Mutations in the binding loops of an antibody Fv against a Bacillales DUF4183 domain-containing protein

The target is a DUF4183 domain-containing protein from Bacillales, and the sequence shown may be one domain of it. The binder is an antibody Fv, with residues numbered sequentially along each chain.

Target: MPIIHRYFYIVTADLDLTNGVTLPATLFWNDNADNITEFTLFSPNGYVNLYINAVMQEGGIYTITPAALTIVPYNATLYRGTPIIIESLGFMTN

Starting Fv, VH and VL: VH: EVQLVESGGGLVQPGGSLRLSCAASGFSVRNLKVHWVRQAPGKGLEWVASIISLADETSYADSVKGRFTISADTSKNTAYLQMNSLRAEDTAVYYCARQFGDKFDYWGQGTLVTVSS VL: DIQMTQSPSSLSASVGDRVTITCRASQSIGNYLAWYQQKPGKAPKLLIYSASSLQSGVPSRFSGSRSGTDFTLTISSLQPEDFATYYCQQLRTLPTTFGQGTKVEIK

The two are predicted to dock like this:
């Protein structure tokens, strides 16, 4: 049975990615519109998807920990209003 | 090239105050987490404080809560550690380090703080 | 707080020897463990992150492994420049904590 947690953030001011950026979990809210303190991660019995502006990102462009999402250096800007979604999937038996 | 340079260390009497600076280049102090880590002479490493200015988030070790304040000036790309009510056990080399994901990949050279009468 | 117990506290070895340093966490930290090298008068230098990932620019003779809450740093063939003190660090939770260090001396 899959367990799915989704976490949402809307970029509040333009973010220059040139040297990387860390977005703490405390910036995100869940499906109940509650702010969170940590991401729930299910490694190794699960995985994470990252969506930036509704586009799924390859796993090599970010690192996720329970405390934060870190995006690697990239020559781009995330503009204010850009939605960022983290989807954490786990699998439970019984 | 990522670089961190600490300054502001020196000799201070117990109960005194001192302000350390960590000037960063090659990344934004606003966008990545910056930490202070100290090392007493001949001893191991002890985490002191951290800041991520993007989220206005600070954290402190219990040994320094209420006495030390971490801050940043993003226009100068510099983090600070304001140390008040200093004690002899605060004597250490103070390093700043950046966190990238799950690693502290760059460290400054350290600045020595000596608390002695 | 998560305590990191590092062993041995010191060791002596010859150039070419295989050296193993261990670190034990007081509770589960997953793979959120890093290893550092520190030479006298210098800042720590990152060697290994995520328990087993080699940092860019670090020689391949350094490796890390995990078994549960036990973590190992291995130097496969000790070189003269490897004389230093080594620290582990857990990054699972704040306060991030370090082992007490292992001093490696060249015979």
């Amino acid at each position: 049975m899959p367990i799915i947690h989704r976490y949402f953030y809307i970029v509040t001011a333009d973010l220059d990615l040139t040297n990387g950026v860390t977005l703490p979990a405390t910036l995100f809210w869940n499906d109940n519109a509650d702010n969170i303190t940590e991401f729930t991660l299910f490694s190794p019995n699960g995985y994470v998807n990252l969506y930036i502006n509704a586009v799924m990102q390859e796993g090599g462009i970010y690192t996720i920990t329970p405390a934060a999402l870190t995006i690697v250096p990239y020559n781009a800007t995330l503009y204010r209003g850009t939605p960022i979604i983290i989807e954490s999937l786990g699998f439970m038996t019984n | 090239e990522v670089q961190l340079v600490e300054s502001g260390g020196g000799l201070v009497q117990p109960g005194g105050s001192l302000r350390l600076s960590c000037a960063a280049s090659g990344f934004s102090v606003r966008n990545l987490k910056v930490h202070w880590v100290r090392q007493a002479p001949g001893k191991g490493l002890e985490w002191v404080a951290s800041i991520i200015s993007l989220a206005d988030e600070t954290s402190y070790a219990d040994s320094v809560k209420g006495r030390f304040t971490i801050s940043a000036d993003t226009s100068k790309n510099t983090a600070y550690l304001q140390m008040n009510s200093l004690r002899a056990e605060d004597t250490a080399v103070y390093y700043c380090a950046r966190q990238f994901g799950d690693k502290f990949d760059y460290w400054g050279q350290g600045t020595l703080v000596t608390v002695s009468s | 707080d998560i305590q990191m117990t590092q062993s041995p506290s010191s060791l002596s070895a010859s150039v070419g020897d295989r050296v193993t340093i261990t670190c034990r966490a007081s509770q589960s930290i997953g793979n959120y463990l890093a290893w550092y090298q520190q030479k006298p008068g210098k800042a720590p230098k990152l060697l290994i992150y995520s328990a087993s990932s080699l940092q860019s620019g670090v020689p391949s003779r350094f490796s890390g492994s995990r078994s549960g809450t036990d973590f190992t740093l291995t130097i496969s063939s000790l070189q003269p420049e490897d004389f230093a003190t080594y620290y582990c660090q857990q990054l699972r939770t704040l306060p991030t904590t370090f082992g007490q260090g292992t001093k490696v001396e060249i015979k």

Every structure and every outcome below is computed, and no experiment stands behind any statement about binding.

In simulations of the complex with the target, the VH F100→S + VL R92→K mutant is predicted to bind far less favorably than the parent, here the starting design. In the parent, F100 in CDR-H3 packs against target T70, V72 and P73, while R92 in CDR-L3 forms a salt bridge with target E38 and packs on P66. The mutant has no reliably predicted pose. Serine is too small and polar to replace the phenyl packing, which may contribute, but the two mutations are not separated here. Both are dropped.

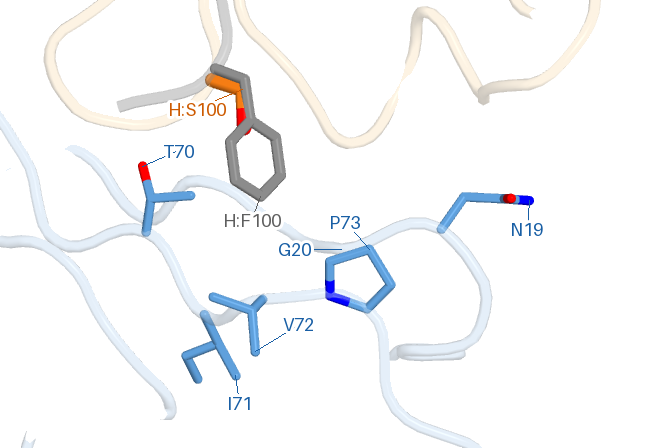
VH F100→S, with the old side chain in gray, the new one in orange and target residues including T70, V72 and P73 in blue. Only one of the repeated predictions is pictured each time, with dashes for its possible hydrogen bonds; the description keeps to bonds found in a majority of the models.

Let's talk about VH E57→V. It is predicted to hurt binding to the target badly. E57, in CDR-H2, packs on target P24 and T26 and hydrogen-bonds to T26. With valine the model does not settle on a pose. Valine's side chain cannot form a hydrogen bond, so the lost polar partner for T26 is a likely reason. The parent keeps E57.

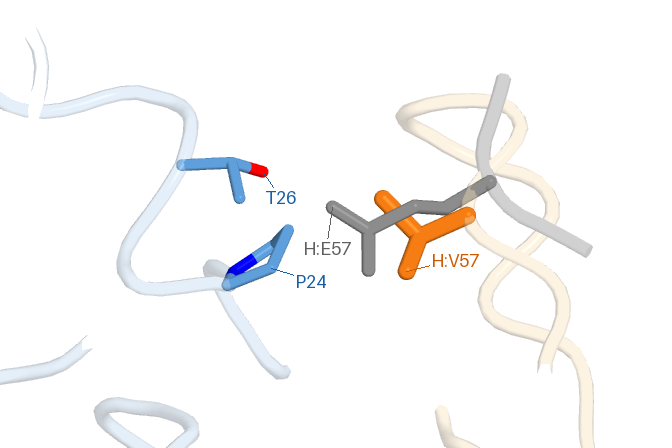
VH E57→V beside target P24 and T26.

Upon VH G101→Y, the complex with the target is predicted to form far less readily. G101 sits in CDR-H3 and makes only slight contact with target T63 and T70. The mutant's placement is uncertain, so no new contact can be read from it. A bulky tyrosine probably does not fit where glycine lies this close to the target. Glycine stays in the parent.

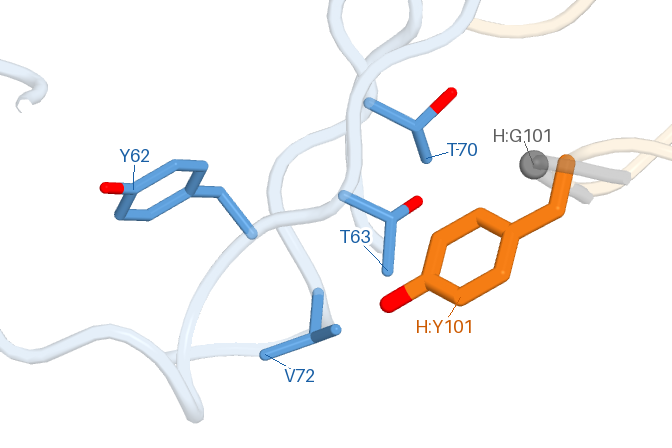
VH G101→Y, drawn with target Y62, T63, T70 and V72.

Binding of this binder to the target, given VH L32→R + VH G101→N, drops sharply in the predictions. L32, in CDR-H1, packs on target V21, and G101 lies lightly against T63 and T70. Neither new residue is placed with confidence. Arginine puts a charge where leucine met a hydrophobic valine, a plausible cause, though the share of G101→N remains unknown. Neither mutation is carried forward.

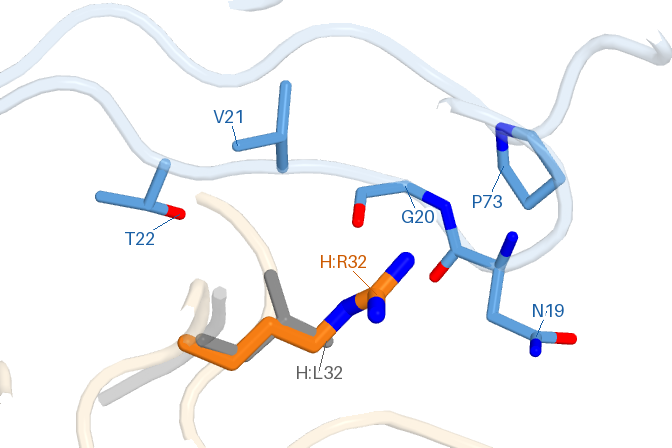
VH L32→R, laid onto the parent's pose, near target V21 and T22.

In simulations of the complex with the target, the VH G26→N mutant is predicted to bind about as favorably as the parent. G26, at the start of CDR-H1, grazes target N19, and so does the asparagine that replaces it. An unchanged, marginal contact agrees with an unchanged prediction. The parent retains glycine.

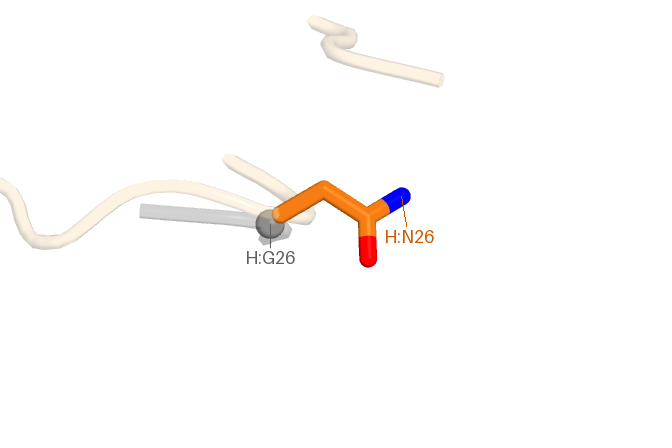
VH G26→N, where no target residue is close enough to be drawn.

Let's talk about VH F27→R + VH F100→V. Together they are predicted to hurt binding severely. F27, in CDR-H1, has only a light contact with target N19, whereas F100 packs on T70, V72 and P73. Both replacements lack a dependable pose. Valine is smaller than phenylalanine and has no ring, so weaker packing by CDR-H3 may be part of the loss, but the pair cannot be divided. The parent keeps both phenylalanines.

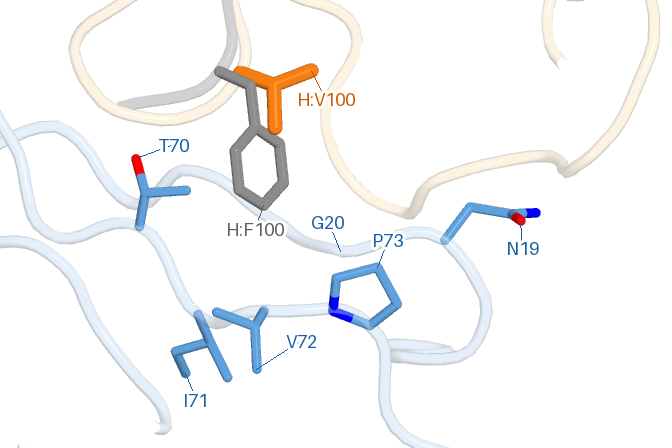
VH F100→V, laid onto the parent's pose, with target T70, V72 and P73 among the residues drawn.

Upon VH F27→L, the complex with the target is expected to form far less readily. This mutation stands alone, and leucine is still hydrophobic, yet the predicted pose is lost. The parent's slight contact with target N19 does not account for so large an effect. Perhaps the aromatic ring supports the shape of CDR-H1 instead of gripping the target. F27 remains.

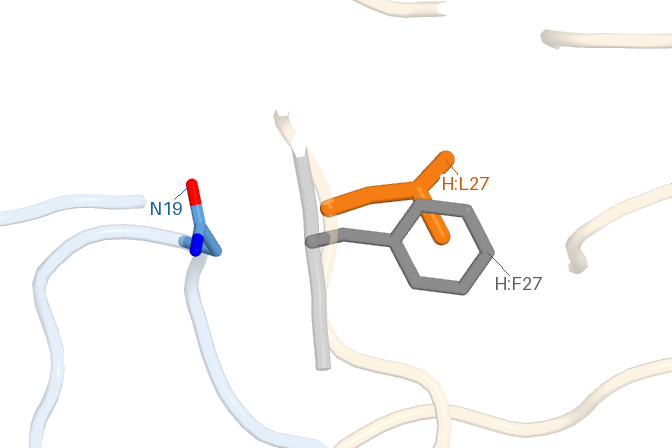
VH F27→L near target N19.

Binding of this binder to the target, given VH R30→G, stays about level in the predictions. R30, in CDR-H1, lies lightly against target A13 and L15, and glycine has no lasting contact there. The arginine side chain therefore seems to add little. The parent continues with R30.

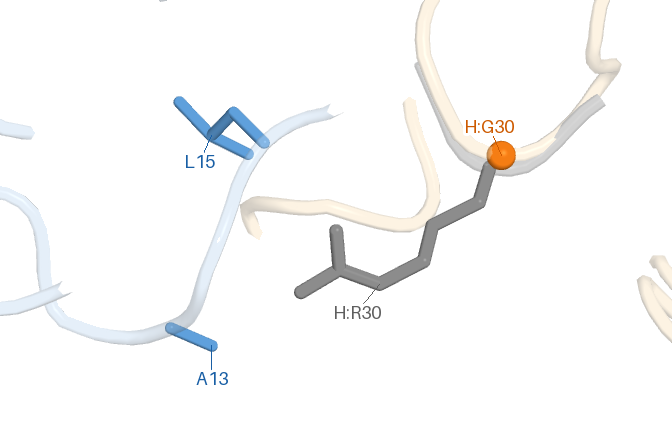
VH R30→G near target A13 and L15.

In simulations of the complex with the target, the VH L32→F + VH E57→D mutant is predicted to bind far less favorably than the parent. L32 packs on target V21; E57 packs on P24 and T26 and hydrogen-bonds to T26. Neither replacement has a trustworthy position. Aspartate keeps the negative charge but is shorter, and phenylalanine stays hydrophobic but is larger. Either change of size could matter, and this mutant cannot say which does. Both mutations are set aside.

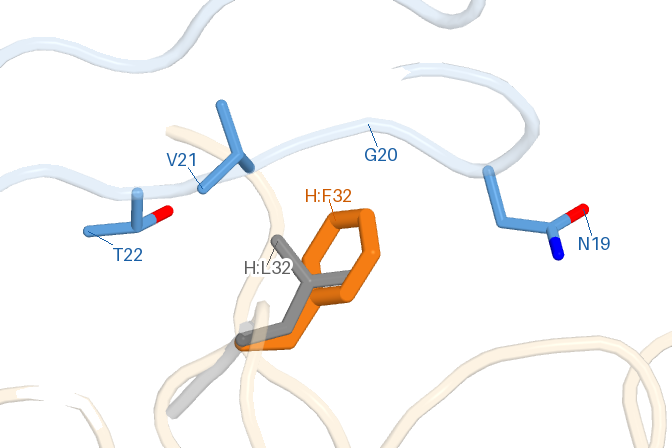
VH L32→F, laid onto the parent's pose, near target V21 and T22.

Let's talk about VH L32→F by itself. It is predicted to hurt binding to the target strongly. The parent's leucine packs on target V21, and the mutant again has no settled pose. Since the phenylalanine is damaging alone, the site appears to demand leucine's size as well as its hydrophobic character. The effect of E57→D is still unresolved. L32 stays.

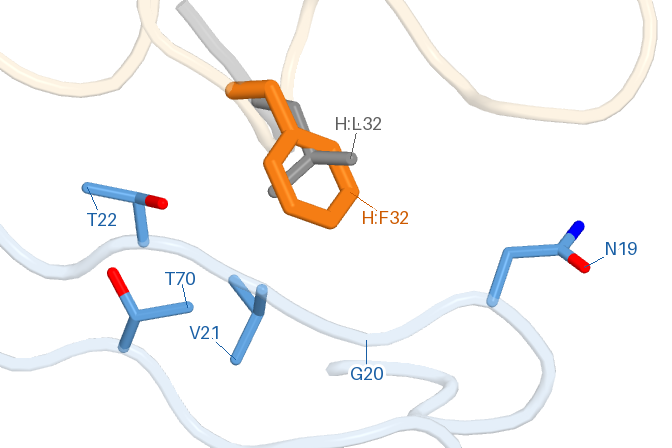
VH L32→F, drawn with target V21, T22 and T70 among others.

Upon VH F27→S, the complex with the target is predicted to form far less readily. F27 merely brushes target N19, and serine leaves the model without a clear pose. Serine, like leucine, lacks an aromatic ring, which fits the idea that the ring steadies CDR-H1, though the contacts do not show this directly. The parent is unchanged.

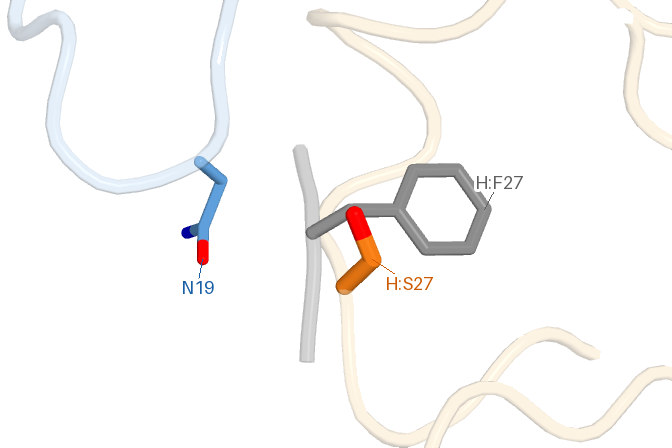
VH F27→S near target N19.

Binding of this binder to the target, given VH G26→T, is predicted to stay about level. In place of glycine's faint contact with target N19, the threonine makes a hydrogen bond to N19 through its backbone. That extra bond brings no visible gain, so this edge of the interface seems to carry little weight. Glycine is kept.

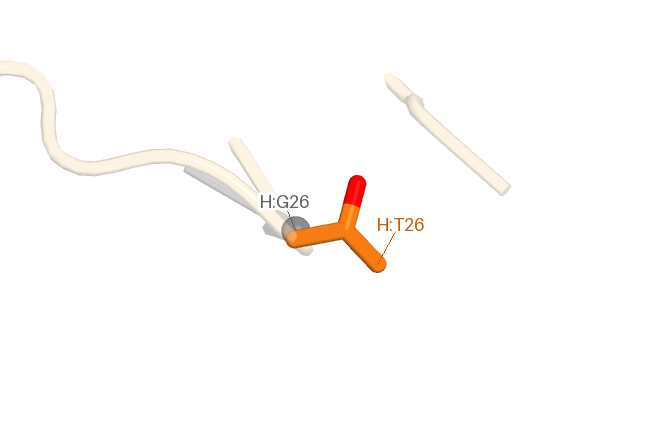
VH G26→T, where no target residue is close enough to be drawn.

In simulations of the complex with the target, the VH N31→M + VH K33→Y mutant is predicted to bind more favorably than the parent. Both positions are in CDR-H1. The N31 side chain hydrogen-bonds to the backbone of target D16 and packs on V21; M31 gives up that bond, packs on L15 and V21, and keeps the backbone-to-backbone hydrogen bond with T22. K33 has no steady contact, whereas Y33 packs on T22. Nearby, VH I52 gains packing on T22 and VH L54 loses its packing on L23. More hydrophobic and aromatic contact probably outweighs the lost bond, but the credit belongs to the pair. Both mutations enter the parent.

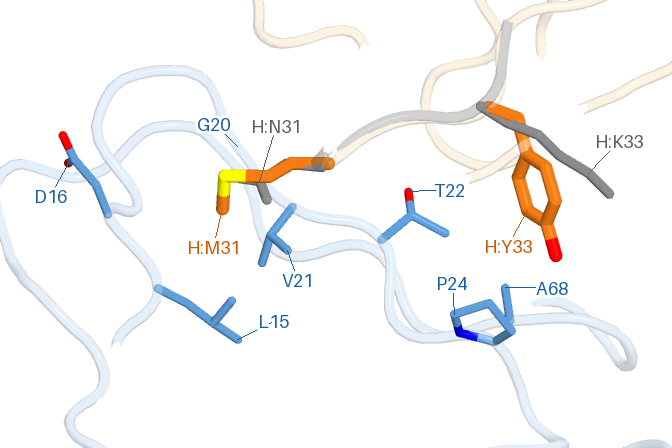
VH N31→M and VH K33→Y, with target L15, V21, T22 and P24 among the residues drawn.

Let's talk about VL R92→Y. It is predicted to help binding to the target. Arginine's salt bridge with target E38 disappears, while tyrosine still packs on P66. The salt bridge is evidently not essential in the model, and an uncharged residue may suit the surface around the proline better. Y92 joins the parent.

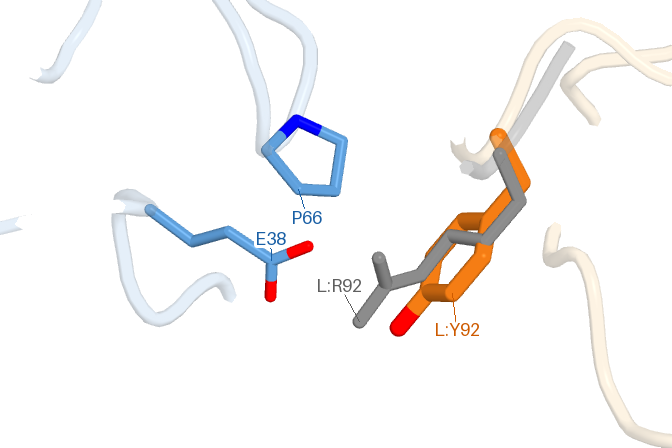
VL R92→Y near target E38 and P66.

Upon VH I52→L + VL Y32→V, the complex with the target is predicted to form far less readily. In CDR-H2, L52 packs on target T22 and P24 just as I52 does. In CDR-L1, Y32 hydrogen-bonds through its side chain to the backbone of I64 and packs on T65 and P66; V32 packs only on T65. The lost tyrosine contacts are the likelier cause, although I52→L is not cleared. The parent keeps I52 and Y32.

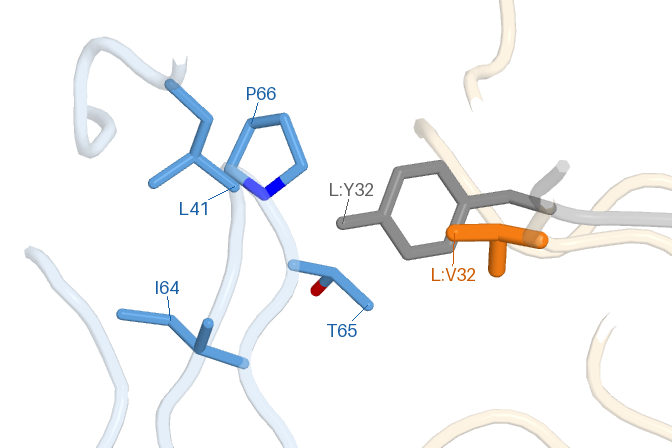
VL Y32→V, drawn with target L41, I64, T65 and P66.

Binding of this binder to the target, given VH R30→G + VH F100→S, drops in the predictions. R30's slight contact with target L15 vanishes, and F100's packing on T70, V72 and P73 shrinks to a faint touch on T70. Because R30→G alone made little difference in an earlier parent, the small, polar serine is the likelier culprit. Neither mutation is adopted.

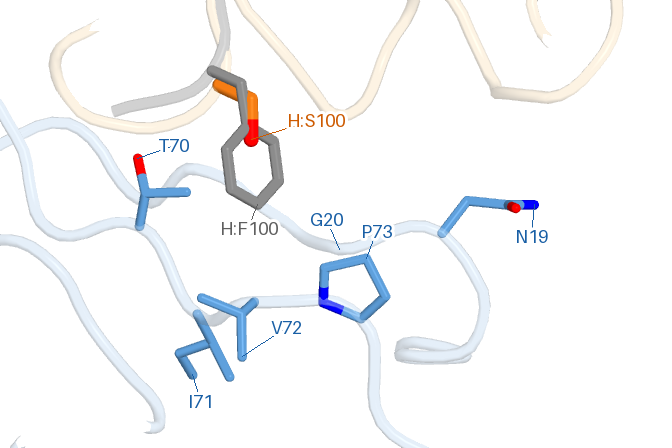
VH F100→S, with target T70, V72 and P73 among the residues drawn.

In simulations of the complex with the target, the VL Y92→S mutant is predicted to bind about as favorably as the parent. Y92 packs on target P66, and serine only skims it. Tyrosine's packing thus seems to matter little, and removing the arginine may explain more of the earlier gain. Y92 is retained.

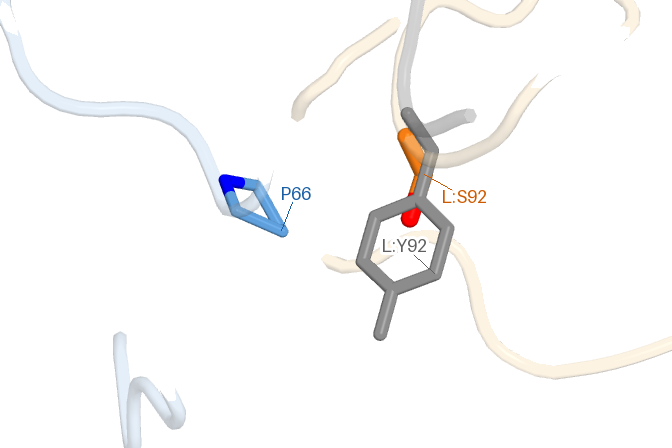
VL Y92→S near target P66.

Let's talk about VL P95→T. It is predicted to help binding to the target. Neither proline nor threonine at this CDR-L3 position has a steady target contact. The one recorded gain is elsewhere, where VL Y32 now also packs on I64. An indirect effect on the light-chain loops is possible, but the contacts do not establish it. T95 is carried forward.

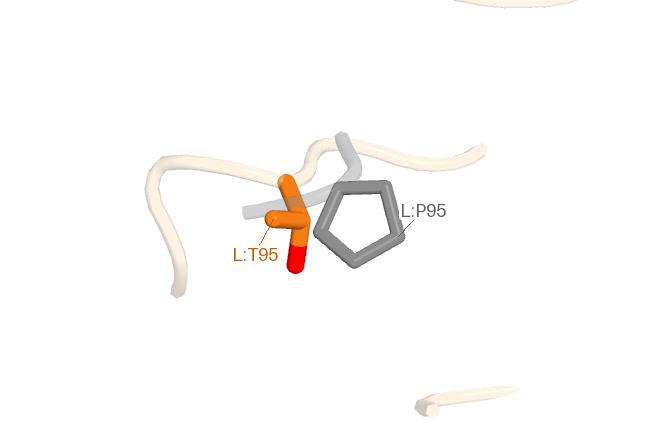
VL P95→T, where no target residue is close enough to be drawn.

The overall best is this last mutant, which combines VH N31→M + VH K33→Y with VL R92→Y + VL P95→T. It is predicted to bind far better than the starting design.

Final Fv, VH and VL: VH: EVQLVESGGGLVQPGGSLRLSCAASGFSVRMLYVHWVRQAPGKGLEWVASIISLADETSYADSVKGRFTISADTSKNTAYLQMNSLRAEDTAVYYCARQFGDKFDYWGQGTLVTVSS VL: DIQMTQSPSSLSASVGDRVTITCRASQSIGNYLAWYQQKPGKAPKLLIYSASSLQSGVPSRFSGSRSGTDFTLTISSLQPEDFATYYCQQLYTLTTTFGQGTKVEIK

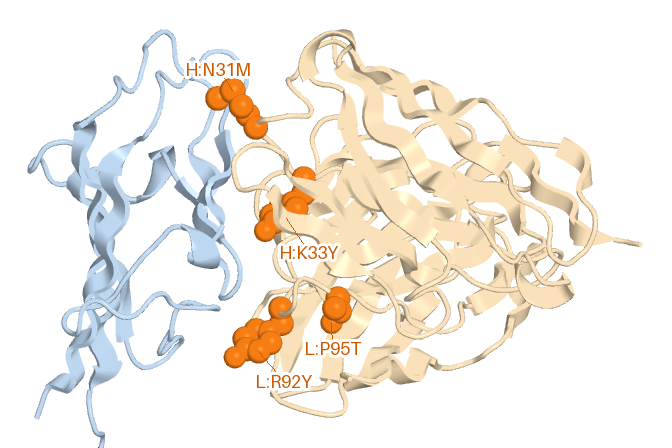
The whole final complex, with the target in pale blue, the binder in pale orange and the side chains that differ from the start as orange spheres.

For this target, the predictions favor a mostly hydrophobic heavy-chain surface with a few well-placed polar contacts. In CDR-H1, leucine at 32 meets target V21; phenylalanine is disfavored there, and arginine looks poor too, though it was tried only alongside another mutation. Methionine at 31 and tyrosine at 33 are favored as a pair, packing along L15, V21, T22 and P24. Phenylalanine at 27 should be kept despite its slight contact, while 26 and 30 tolerate the changes tried. In CDR-H2, E57 is best kept for its hydrogen bond to T26; valine fails there, and aspartate was never tested alone. I52 packs on T22 and P24, and whether leucine could replace it is open. In CDR-H3, a large aromatic residue at 100 suits T70, V72 and P73, with small or non-aromatic substitutes looking poor in every combination tried. Glycine at 101 should not give way to tyrosine. On the light chain, Y32 appears valuable for its contacts with I64, T65 and P66, though its loss was tested only alongside another mutation. Position 92 favors an uncharged residue over arginine, with tyrosine and serine about equal, and threonine is preferred to proline at 95 for reasons the contacts leave unclear.